# Side-chain swaps in a minibinder against a Methanomicrobiales hydrogenase maturation protease

The target is a hydrogenase maturation protease from Methanomicrobiales.

Target sequence: MADKKTRIIACGNPLMGNDGVGPAVLDCLLADHPDLDAVEGGLGGLGLLPLIEDYDRVIIIDAMTGYGRKGDVRIFREPPDSRFFPMSLHDIGVVEALAVAKEIGYTTEVIIIAVEGGVIDTFGDTLDPEVRAVVPRVCRMVLEEWEKG

Starting minibinder: SHRKMRRTLRKIVDFLIEQIEELLDSGPSLDDPDDSYTFNFLVRASKEFRERKAAHVAAAGNLTGEEKAEDAELAAAAQRHLALLKRLLAVRNQ

Structure prediction before any mutation:
Amino acid sequence: MADKKTRIIACGNPLMGNDGVGPAVLDCLLADHPDLDAVEGGLGGLGLLPLIEDYDRVIIIDAMTGYGRKGDVRIFREPPDSRFFPMSLHDIGVVEALAVAKEIGYTTEVIIIAVEGGVIDTFGDTLDPEVRAVVPRVCRMVLEEWEKG
Amino acid sequence: SHRKMRRTLRKIVDFLIEQIEELLDSGPSLDDPDDSYTFNFLVRASKEFRERKAAHVAAAGNLTGEEKAEDAELAAAAQRHLALLKRLLAVRNQ
């Protein structure tokens, strides 16, 4: 039986506090699974499009703000409406980039695993304790989703 | 790959051209939240497209004649996009 071609994409700026949760999960994944098709997505944006092209399914790890308590984790099996999802001041966010991908004909299934980072306005390469604490759980969630494909 | 990025950039710029033309033809008002959202989205997407195209050009190695022709087509589309982007930005001055 043919499996879906799946990629894991971890978005976020590791130098902006809790926005580094995606990169931290990526490090966790690759430490135990170095052959996994898991890559950095940077800040999202239009750079996601070549990363998604040619894949049946992608699992995107990203930070969110305003969803709930810091460290809360949510799975979006359909991209949320970009008008209601926080986005960068100067760049296309993950949800907006996915809307572009759909409009230009990509049929890739997208799953977003989002971690609440709270207010992300601090330059720094560390995660708050509440966010750091969920990295192992998010790592397991990503692997479970990857295995479903 | 450099070829995959060129193909992606071409799809993106064609999308941006179409969307900017559609917005401009509609007579947008930045007091309208939907027009304001679409305007800001297209400006940000245009900025990112132009940055990524510059990186694509800077990453060029030895190109075949076919690859050079494809880059020229992308450059022509990028010039049309620039003209439309300038018209879009002029909406902000109203």

All structures and outcomes described here are computed predictions, not measurements.

## 1. Trial F41N

The swap F41N, in the binder's second helix, is predicted to be harmful. In the starting design, which is the first reference, F41 lies against target I92, E96 and V100. With asparagine there, the calculation cannot place the binder with confidence. A small polar amide is probably a poor substitute for a ring covering this largely nonpolar patch, and F41 is kept.

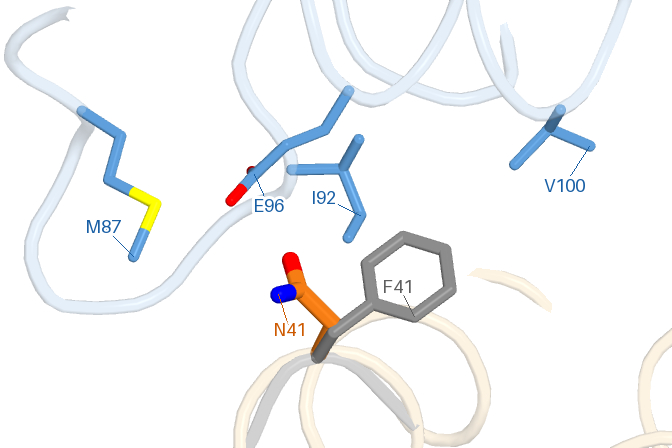
F41N, laid onto the earlier design's pose near target M87, I92, E96 and V100, with the old side chain in gray, the new one in orange and target residues in blue. In every panel, a dashed line is a polar contact in that particular model; the text counts only contacts that most of the models share.

## 2. Trial T8I

In the first helix, T8I gives a predicted gain. The threonine hydrogen-bonds to target E53, whereas isoleucine rests against L49, P50 and E53. Wider nonpolar contact seems to outweigh both the hydrogen bond and a lost contact between binder A45 and target I92. This variant becomes the reference.

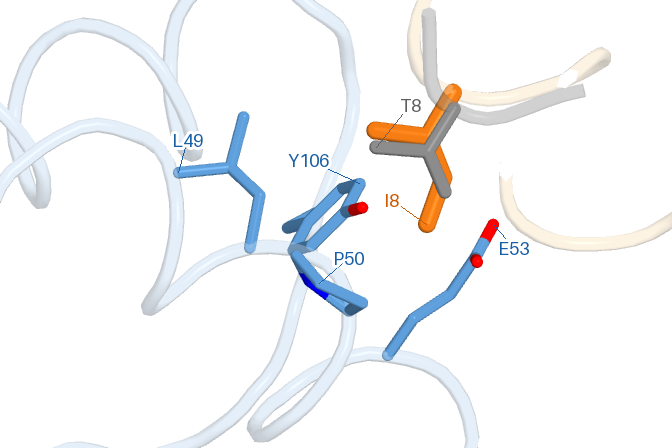
T8I beside target L49, P50, E53 and Y106.

## 3. Trial R44L

R44L, in the second helix, is predicted to be harmless but brings no advantage. Arginine touches target M87, and leucine extends that contact to L89 and H90 in the same loop. Binder E48 and E51 also cease to lie near the like charge of target D91. These apparent benefits do not explain the unchanged outcome, and the reference retains R44.

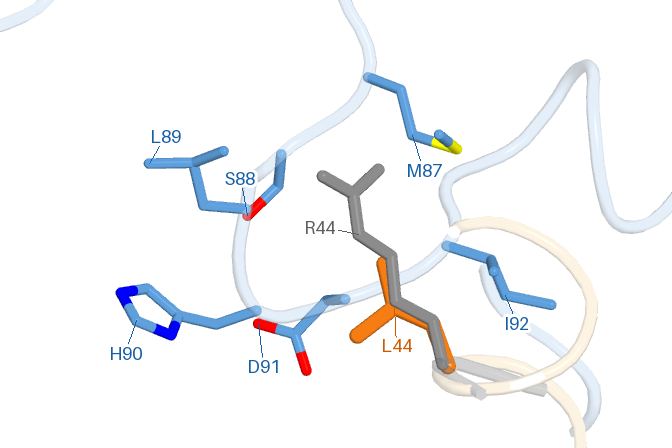
R44L with the target loop from M87 to I92.

## 4. Trial R52M

The calculation favors R52M, farther along the second helix. Arginine meets only target L46 in the reference, while methionine lies against both L46 and G47. A flexible, uncharged side chain plausibly suits this leucine and glycine surface better than a charged one.

Neighboring contacts shift too. Binder R44 and E48 gain contact with target I92, E48 leaves target G45, and binder E51 is no longer close to target D91. M52 is carried forward.

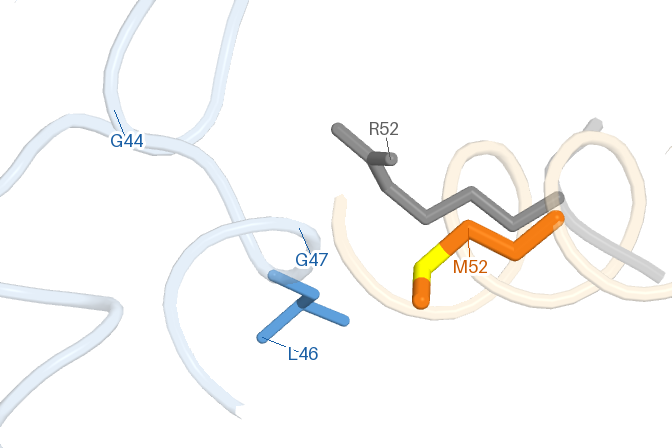
R52M near target G44, L46 and G47.

## 5. Trial K11F

K11F, in the first helix, is predicted to destabilize the complex. Lysine both forms a salt bridge with target E53 and lies along I104, but phenylalanine keeps only the I104 contact. The salt bridge from binder D34 to target R83 also disappears. The ring thus finds no new partner to offset the lost charge pairs, which may account for the result. K11 stays.

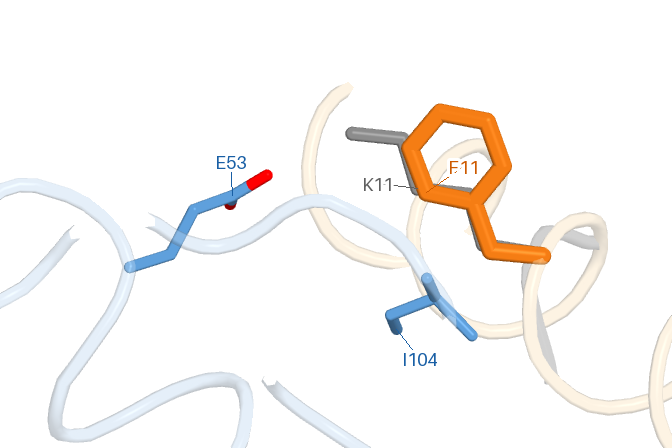
K11F with target E53 and I104.

## 6. Trial D34M

D34M, in the second helix, is neutral in the calculation. The aspartate's salt bridge with target R83 gives way to methionine packing against the same residue. Arginine offers a hydrocarbon stretch as well as a charge, so either kind of contact may serve here. The reference is unchanged.

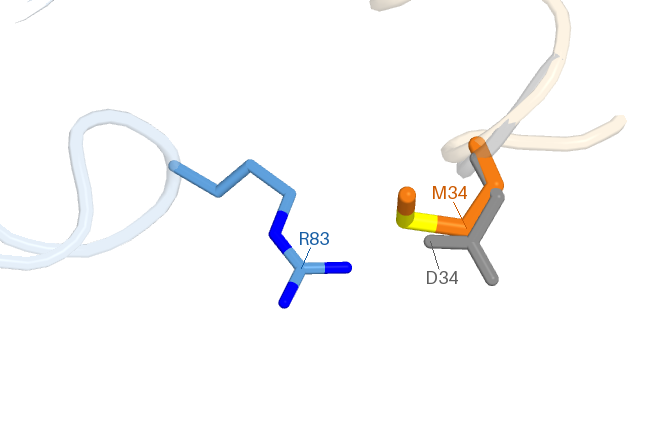
D34M next to target R83.

## 7. Trial E48P

A predicted loss follows from E48P, in the second helix. Glutamate touches target L46 and I92 and hydrogen-bonds to the backbone of each, although it sits near the like charge of D91. Proline preserves only the packing against L46. Elsewhere, binder F41 loses target I92, binder R44 gains target M87, and binder E51 comes close to target D91.

Proline has no polar side chain to bond with the target's backbone, and it tends to distort helices. Either property could be responsible, and the swap is dropped.

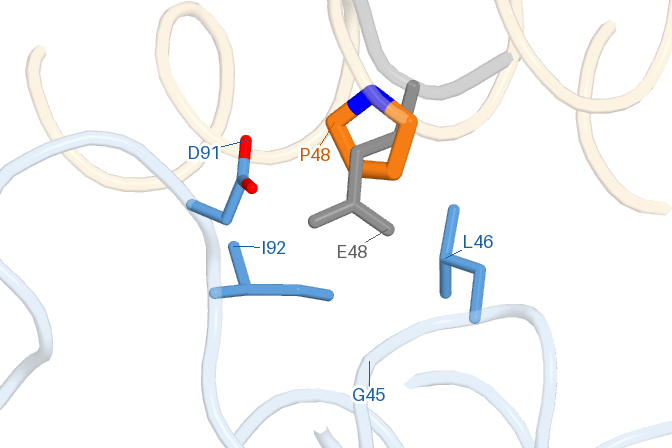
E48P among target G45, L46, D91 and I92.

## 8. Trial E48N

At the same position, E48N is predicted to stabilize the complex. Asparagine gives up the glutamate's contacts with target I92 but still packs against L46 and hydrogen-bonds to its backbone. It also carries no charge to repel target D91.

Proline removes that charge too, so neutrality alone is insufficient. The comparison suggests that this position benefits from an uncharged residue that preserves both the helix and the bond to L46. N48 enters the reference.

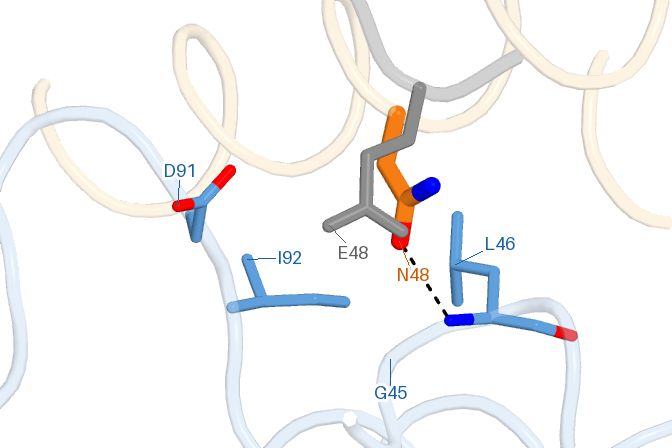
E48N among target G45, L46, D91 and I92.

## 9. Trial F41Y

F41Y is disfavored by the calculation. Both rings lie against target E96 and V100. Binder N48 gains contact with target I92, while binder K11 loses its salt bridge with target E53. These contacts offer no clear explanation, although the added hydroxyl may be awkward to accommodate. Since asparagine also fares poorly here, the site appears to prefer a wholly nonpolar side chain, and F41 remains.

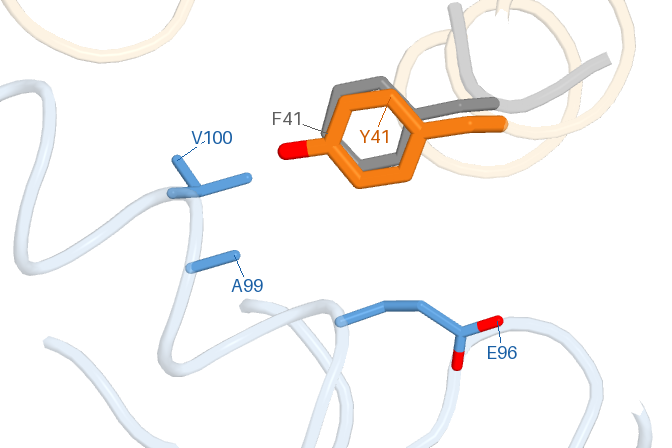
F41Y against target E96, A99 and V100.

## 10. Trial K4Y

Near the start of the first helix, K4Y is predicted to be harmful. Both side chains touch target P50 and hydrogen-bond to its backbone, but tyrosine exchanges the lysine's salt bridge with D54 for a hydrogen bond to E53. Binder I8 also loses target L49, and binder R44 loses target D91. A positive charge probably complements this acidic spot better than a bulky neutral ring. The reference keeps K4.

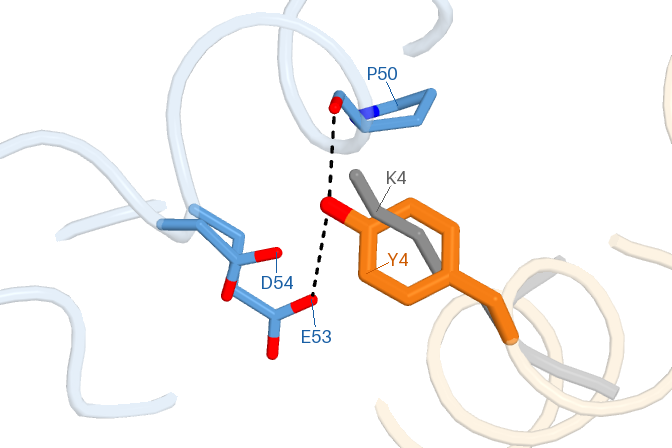
K4Y near target P50, E53 and D54.

## 11. Trial M52G

M52G produces a large predicted loss. Methionine covers target L46 and G47, whereas glycine makes no persistent contact with the target. Binder K4 gains packing against target E53, and binder K11 loses its salt bridge to that residue. Removing the side chain likely exposes the nonpolar patch and may also loosen the helix. Taken with R52M, this points to a need for nonpolar bulk, and M52 is retained.

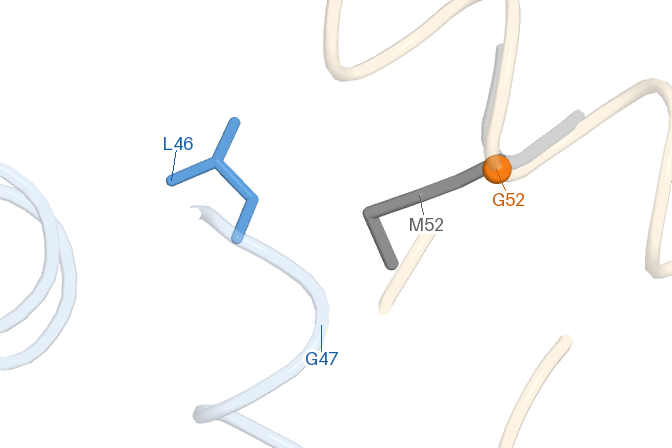
M52G beside target L46 and G47.

## 12. Trial R44L

Applied to a reference that now carries M52 and N48, R44L is predicted to be helpful. Here arginine lies along target L89, H90, D91 and I92, hydrogen-bonds to the backbone of S88 and forms a salt bridge with E96. Leucine forfeits the polar bonds and the I92 contact, settling against M87, L89, H90 and D91.

Around it, binder Y37 reaches target M87 and binder K47 hydrogen-bonds to the backbone of target H90. Binder K4 loses its packing on target P50, and binder K11 its salt bridge with target E53. The compact leucine may let its neighbors fit the loop better. Because the same swap is neutral in trial 3, its value seems to depend on the surrounding residues. L44 is carried forward.

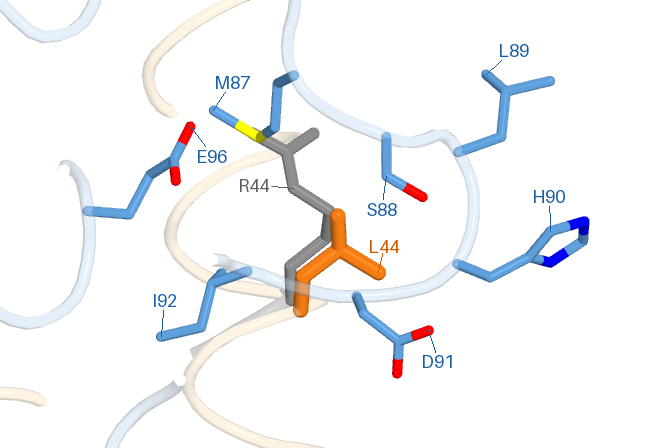
R44L with the target loop from M87 to I92 and with target E96.

## 13. Trial F15G

F15G, in the first helix, is strongly disfavored by the calculation. Phenylalanine spans target V100, E103 and I104, and with glycine no reliable binding arrangement emerges. The ring probably anchors the binder on this target helix, though glycine may also weaken the binder's own helix. F15 stays.

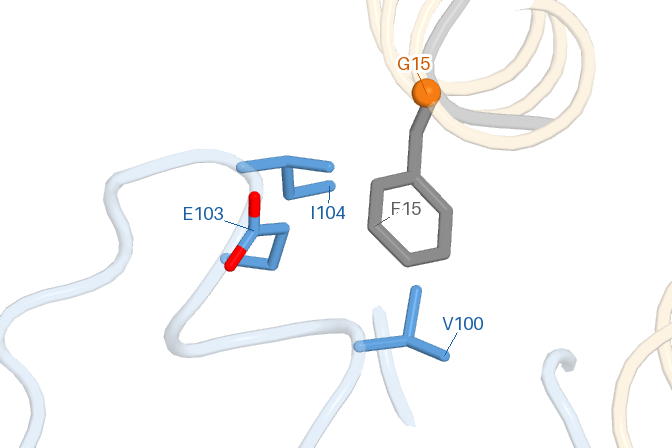
F15G near target V100, E103 and I104.

## 14. Trial L82V

L82V, in the binder's third helix, leaves the predicted outcome about the same. Neither residue makes lasting contact with the target, so this modest reduction in size has little apparent bearing on the interface. It is not adopted.

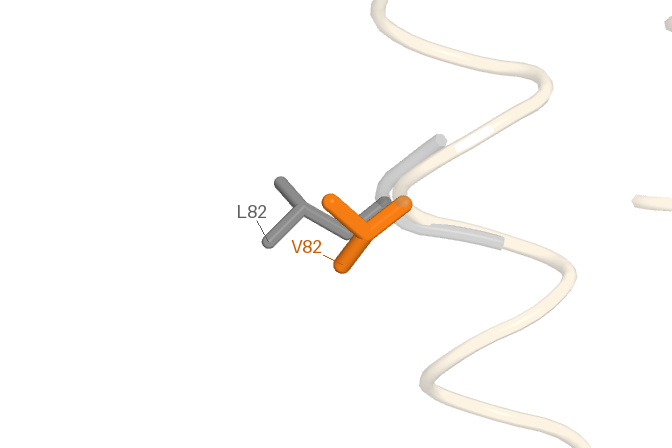
L82V, with no target residue close enough to be drawn.

## 15. Trial S36A

S36A, in the second helix, is predicted to be harmless. Neither serine nor alanine consistently touches the target. Binder L44 picks up contact with target I92, but with no evident benefit, and the reference keeps S36.

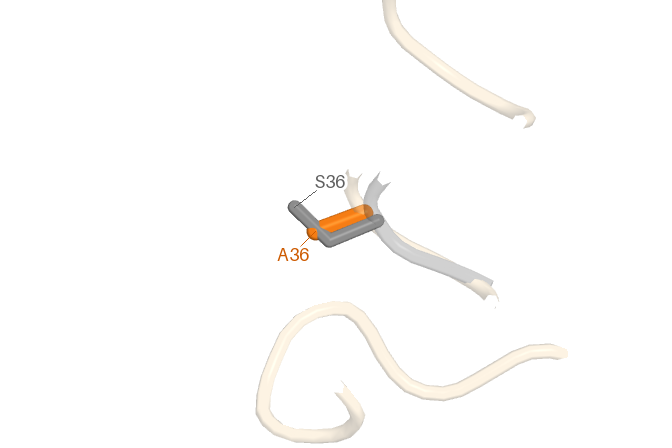
S36A, with no target residue near enough to be shown.

## What the predictions favor

The best design is T8I+R44L+E48N+R52M. It is predicted to be far better than the start, and its interface is modelled with confidence.

Final sequence: SHRKMRRILRKIVDFLIEQIEELLDSGPSLDDPDDSYTFNFLVLASKNFREMKAAHVAAAGNLTGEEKAEDAELAAAAQRHLALLKRLLAVRNQ

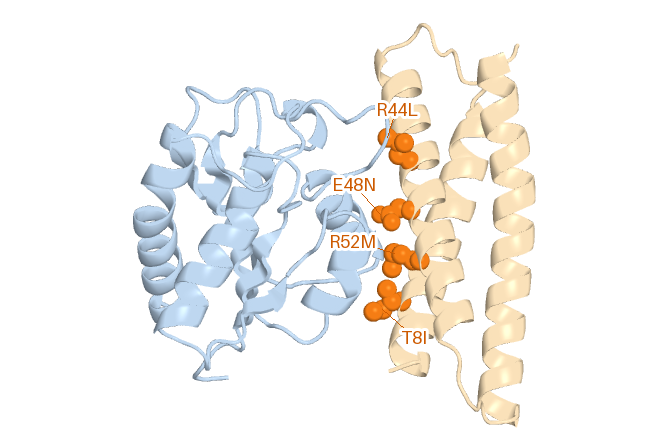
The final complex, with the target in pale blue, the binder in pale orange and the side chains that differ from the start as orange spheres.

The predictions favor nonpolar side chains at the core of an interface carried by the binder's first two helices. Binder F15 and F41 flank target V100, and removing either ring leaves the complex uncertain. Isoleucine at binder position 8 suits target L49 and P50, and methionine at 52 suits target L46 and G47. Leucine at 44 fits the target loop from M87 to D91, with a predicted gain once M52 and N48 are present.

Polar residues are favored where they match the local charge or backbone. Binder position 48 does best with a neutral amide bonded to the backbone of target L46. Lysine is preferred to the aromatic residues tried at binder positions 4 and 11, near the target's acidic E53 and D54, although the K11 salt bridge is absent from the final model. Binder position 34 accepts aspartate or methionine against target R83, and the conservative swaps at 36 and 82 matter little.

The calculations advise against glycine at binder positions 15 and 52, asparagine or tyrosine at 41, and, at 48, either proline or a negative charge close to target D91.